# Designing a nanobody against ComFB

The target is competence protein ComFB from Chromatiales, possibly a single domain of it: MNFDEIHNYYEQLVINYLVETAIQEHQLTDSDLIVDVACIALNRLPARYIRHDVDMAFFLTSHERLQMQHRVIQEIKTAITQVKARHAEDDLV

The starting binder is a nanobody: QVQLVESGGGLVQAGGSLRLSCAASGRTSSLKAMGWFRQAPGKERESVAAINLSDGTAHYADSVKGRFTISRDNSKNTVYLQMNSLKPEDTAVYYCAAWSGRRLSLFGDLFYWGQGTQVTVSS

The two are predicted to dock like this:
Amino acid sequence: MNFDEIHNYYEQLVINYLVETAIQEHQLTDSDLIVDVACIALNRLPARYIRHDVDMAFFLTSHERLQMQHRVIQEIKTAITQVKARHAEDDLV
Amino acid sequence: QVQLVESGGGLVQAGGSLRLSCAASGRTSSLKAMGWFRQAPGKERESVAAINLSDGTAHYADSVKGRFTISRDNSKNTVYLQMNSLKPEDTAVYYCAAWSGRRLSLFGDLFYWGQGTQVTVSS
């Protein structure tokens, strides 16, 4: 029995935006911070569990794709602000 | 680089059937899925059917479920769209599309496209 096929479609979108844009734009250098940002963002995105990426590749409308894009960007920016605020409160000893 | 060539379009009476073929050539081993889109005059291009090339799982638009069947022959790199019980509203240019299976990105999927084949359903 293989549950590896089940995933939230937003996982791919969040990882792609982080790697392609947000790490450079926000100068994220700590891998633990990056993973924390992904987790916070994913917990604020709606559940979209799927098995077949083919459905999303072929059947997501242009409007739905743009809506999902805007939502991912918003939630990642919010998550970055949150993680940076927490990191600024930690002592550097 | 993948090239797609559609065939099998034509004129058919309502209630009739047509079978479309799409032959892929080039770097076809990188393909993960193939499918069909259609575009009627003055309308946006819409997805019709898709098939996962690894496991053969098929997906359909609601408007064609039960009437259209997508199938594959991976040894020839060809997919087929069997269209039964055709209606005048099925009239469109049908395009073959192939997807390389890159992880779906926020900023777009890459499809290879065929030239299109006309399907006309008369009453």

The site spans helical target residues, including L13, Y17, V54, R65 and Q69, and loop residues, including H52, A57 and F58. All structures and effects on binding are computed estimates, untested by experiment.

Numbering runs sequentially along each chain, without an antibody scheme. Mutations are always in the binder, and each round is built on and compared with the best design so far.

## Across the binding loops

Round 1. The starting nanobody has no reliable placement, so G35 in CDR1 and F111 in CDR3 have no known partners. What does G35Y/F111W do?

Prediction: Binding is weaker. The placement remains uncertain, leaving no contacts to explain why.

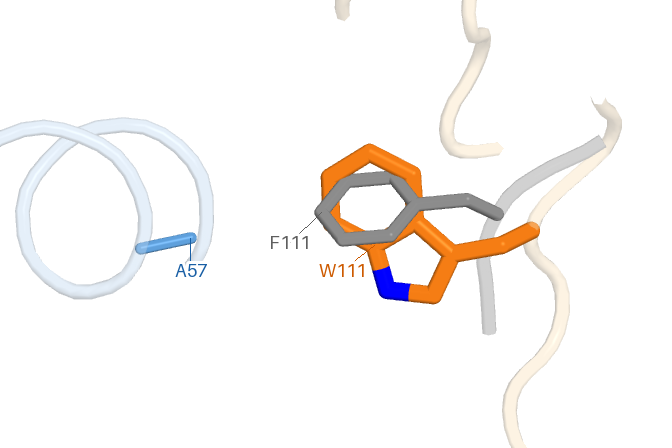
F111W near target A57, with the old binder overlaid on the new pose (old side chain gray, new orange, target blue). The close-ups each come from a single predicted structure, whose polar contacts are dashed; the text counts only contacts that most of the models share.

Round 2. A33 in CDR1 and A97 in CDR3 also lack assignable contacts. How does enlarging both with A33W/A97M fare?

Prediction: This is expected to be a weaker binder. It too is unplaced, and neither mutation can be blamed alone.

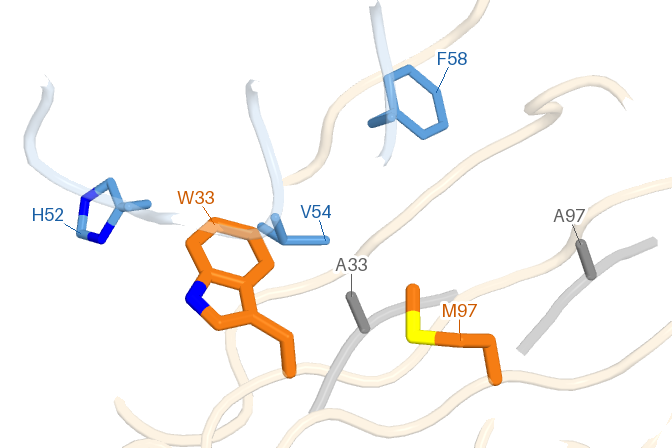
A33W/A97M with target H52, V54 and F58.

Round 3. What about N52F/D109G, at similarly unplaced positions in CDR2 and CDR3?

Prediction: Binding weakens, again without a dependable pose to interpret.

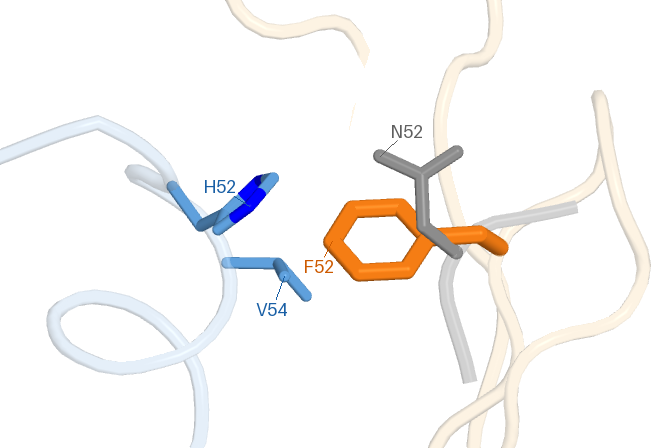
N52F with target H52 and V54.

Round 4. Neither N52 nor CDR3's L110 has a known partner. What follows from N52V/L110E?

Prediction: Binding is stronger, and both mutations are kept. The nanobody now settles into place, with V52 against target V54 and E110 making no persistent contact. Pairing two nonpolar valines may help, though neither mutation is tested alone.

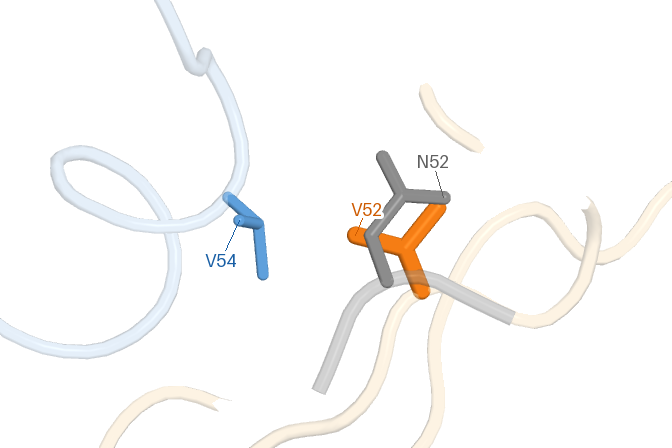
N52V with target V54.

## The target's helices and F58 loop

Round 5. Binder G35 grazes target F58. L106 in CDR3 rests against target L13, Y17, Q69, V72 and I73, its backbone hydrogen-bonding to Q69. What does G35M/L106H change?

Prediction: Binding is far weaker, and the pose becomes unreliable. Polar histidine may suit this largely hydrophobic patch poorly, or methionine may crowd F58.

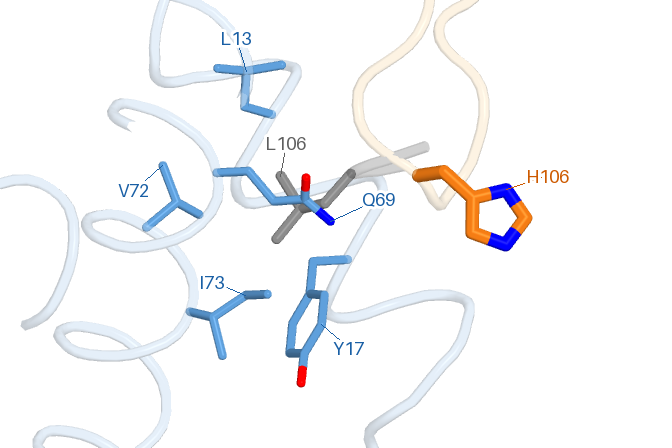
L106H with target L13, Y17, Q69, V72 and I73.

Round 6. Binder F111 lies against target A57 and F58. What is the effect of F111V?

Prediction: A weaker binder is expected, with no clear placement. Valine is hydrophobic but probably too short to replace the ring.

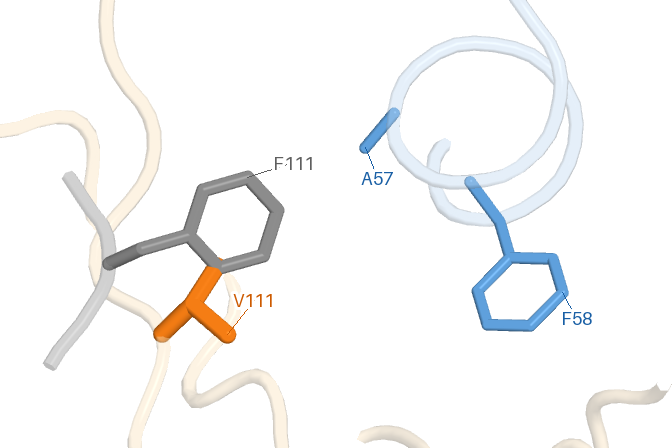
F111V with target A57 and F58.

Round 7. How does F111W fare at that same contact?

Prediction: Binding is about the same, so F111 stays. Tryptophan still covers target A57 and F58, suggesting that either aromatic ring serves, although binder D109 loses its contacts with target A57 and R65.

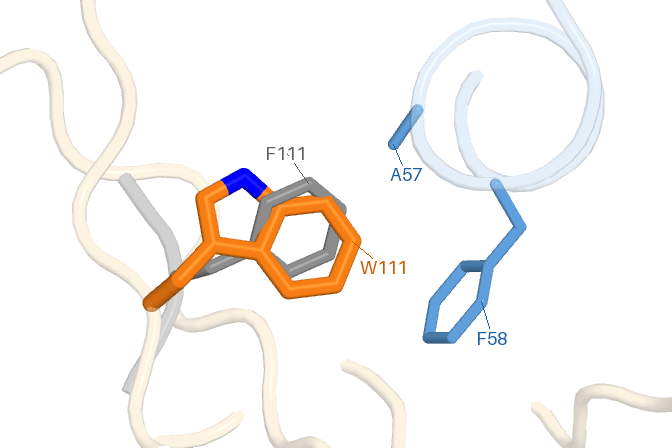
F111W with target A57 and F58.

Round 8. Binder D109 touches target A57 and forms a salt bridge with R65. What happens with D109Q?

Prediction: Binding hardly changes, and D109 stays. Glutamine still touches target A57 and hydrogen-bonds to its backbone and to R65, while CDR2 gains contacts with target R51 and H52. These may offset the lost salt bridge.

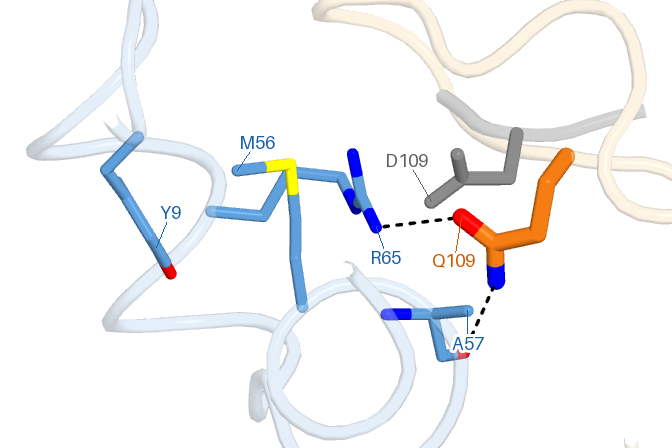
D109Q with target Y9, M56, A57 and R65.

Round 9. Binder M34 in CDR1 brushes target F58, while L106 occupies the helical patch around Y17. What comes of M34T/L106I?

Prediction: The pair is expected to make a stronger binder and is kept. T34 still only brushes F58, while I106 shifts to target N16, Y17 and E20. These contacts do not clearly explain the gain.

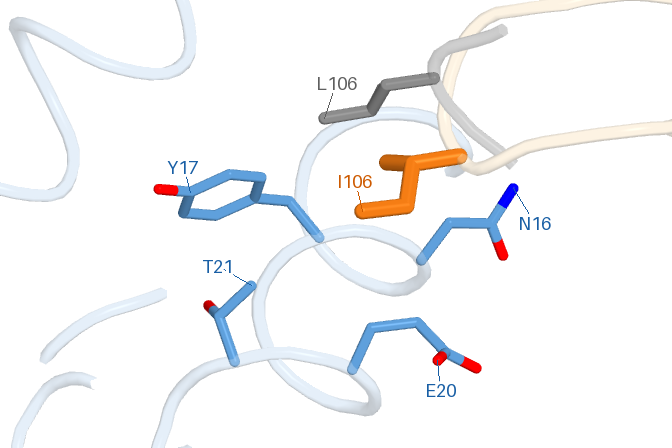
L106I with target N16, Y17, E20 and T21, the old binder overlaid on the new pose.

## Around target H52, V54 and F58

Round 10. Binder A33 presses against target V54 and F58. What does removing its methyl group with A33G do?

Prediction: Binding strengthens, and G33 is kept. Glycine scarcely touches either residue, but binder V52 and T57 now reach target H52, and F107's backbone hydrogen-bonds to target R65. Binder H59 leaves target V54. The extra room may let the loops settle better.

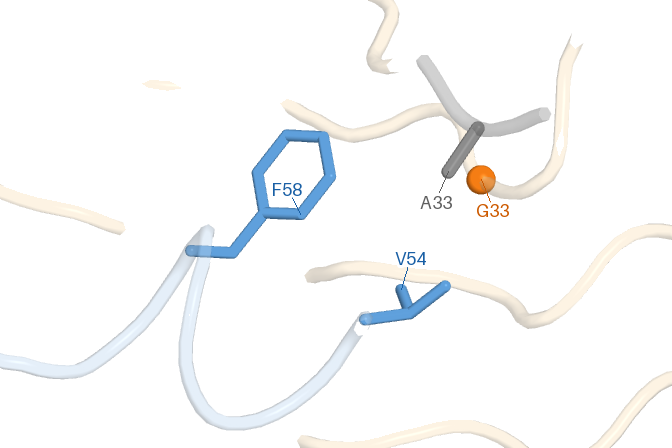
A33G with target V54 and F58.

Round 11. Binder D55 in CDR2 hydrogen-bonds to target H52. How does D55N compare?

Prediction: Binding is essentially unchanged, so the aspartate stays. Asparagine only skims target E5 and H52, suggesting that the hydrogen bond contributes little.

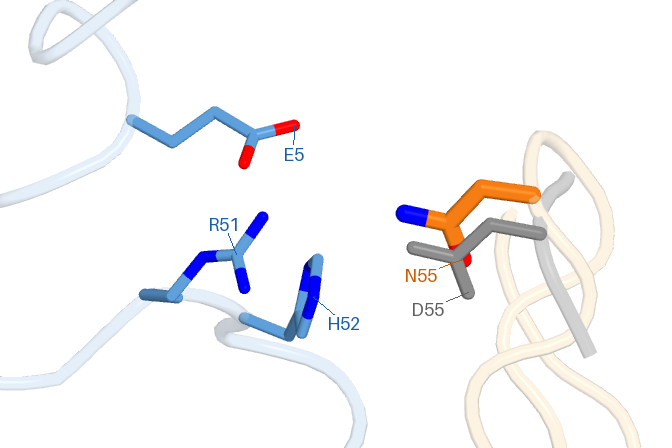
Binder D55N with target E5, R51 and H52.

Round 12. Binder F111 still covers target A57 and F58. What does F111S do?

Prediction: Binding is much weaker, and the placement becomes uncertain. Small, polar serine probably leaves that nonpolar surface uncovered, fitting the results for valine and tryptophan.

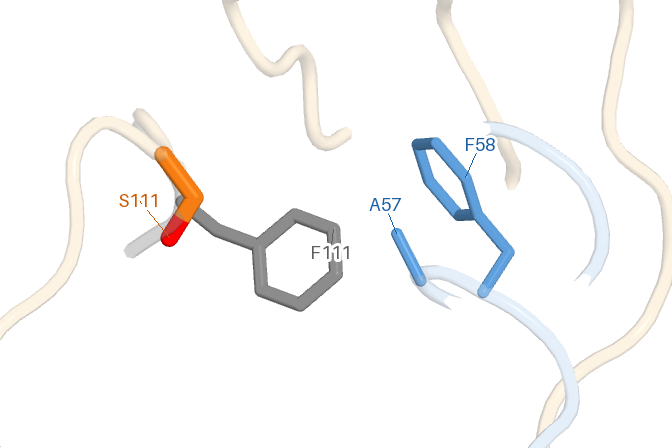
F111S with target A57 and F58, the two designs superimposed.

## CDR3 and its CDR1 and CDR2 neighbors

Round 13. Binder W99 contacts target D53, V54, A57 and F58, whereas R102 has no lasting partner. What results from W99L/R102N?

Prediction: This should be a stronger binder, and both mutations are kept. L99 retains all those partners except A57. The backbones of N102 and L104 hydrogen-bond to target N16, and L104 meets target Y9 and Q12, while binder T57, R103 and I106 give up contacts. CDR3 may fit the helix better, through either mutation or both.

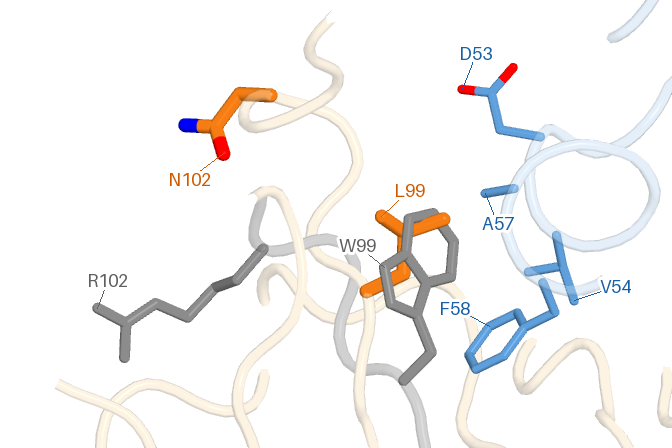
W99L/R102N with target D53, V54, A57 and F58.

Round 14. Binder D55 hydrogen-bonds to target H52, and I106 now sits among target L13, Y17, Q69, V72 and I73. What about D55S/I106W?

Prediction: Binding falls sharply. S55 only grazes H52, and W106 misses I73. Binder L99 loses target F58, and L104 loses target D53 and its bond to N16. Since losing the H52 bond matters little in round 11, tryptophan's bulk is the likelier cause, perhaps displacing CDR3.

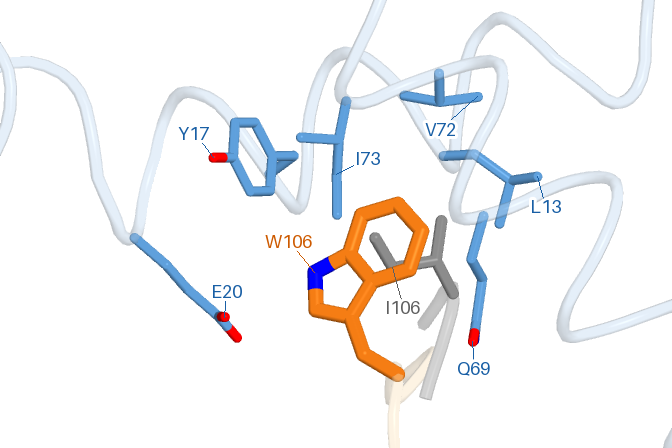
I106W with target L13, Y17, E20, Q69, V72 and I73.

Round 15. Binder G33 lightly touches target V54 and F58, and A97 lightly touches F58. How does G33F/A97P fare?

Prediction: A far weaker binder is expected. F33 lies against both residues, and P97 has no stable partner. Despite new contacts from L104 and I106, binder V52 and L99 lose target V54, and L99 also loses D53. The ring may push its neighbors away, or proline may distort CDR3's base.

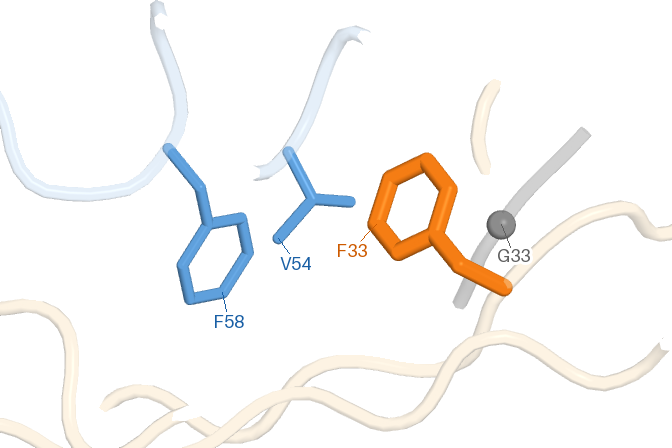
G33F with target V54 and F58.

Round 16. Binder K32 in CDR1 skims target V54, and G101 in CDR3 skims target Q12 and D53. What does K32V/G101R bring?

Prediction: Binding is stronger, and the pair is kept. V32 still only skims V54, and R101 holds no consistent contact. Binder N102 gains target Q12, while L99 loses V54. The contacts leave the gain largely unexplained.

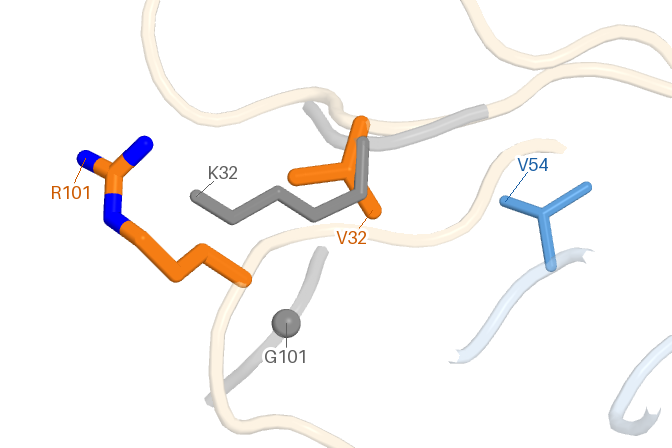
K32V/G101R with target V54.

## What ComFB wants from a binder

The best design overall carries K32V/A33G/M34T/N52V/W99L/G101R/R102N/L106I/L110E. Its predicted binding is far stronger than the starting nanobody's, with moderate confidence in the modeled interface.

Its sequence is: QVQLVESGGGLVQAGGSLRLSCAASGRTSSLVGTGWFRQAPGKERESVAAIVLSDGTAHYADSVKGRFTISRDNSKNTVYLQMNSLKPEDTAVYYCAALSRNRLSIFGDEFYWGQGTQVTVSS

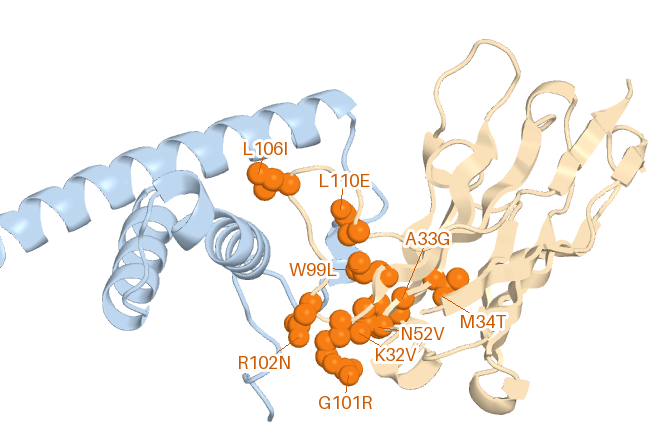
The final complex, with the target pale blue, the binder pale orange and side chains that differ from the start as orange spheres.

The predictions favor nonpolar cover for two target surfaces. Around target F58, an aromatic residue at binder position 111 has the clearest support, joined by L99, A50 and framework F37, with V52 against target H52 and V54. On the helical patch around target L13, Y17, V72 and I73, a medium aliphatic side chain suits position 106, flanked by L104 and F107.

Polar contacts complete the modeled interface. The backbones of binder N102 and L104 bond to target N16, and binder H59 bonds to target D55. Target R65 meets binder S105's backbone and forms a salt bridge with E110.

The predictions favor glycine at binder position 33 and disfavor small side chains at 111. Bulk at 33 or 35 and histidine or tryptophan at 106 also look best avoided, although each is tested only alongside another mutation.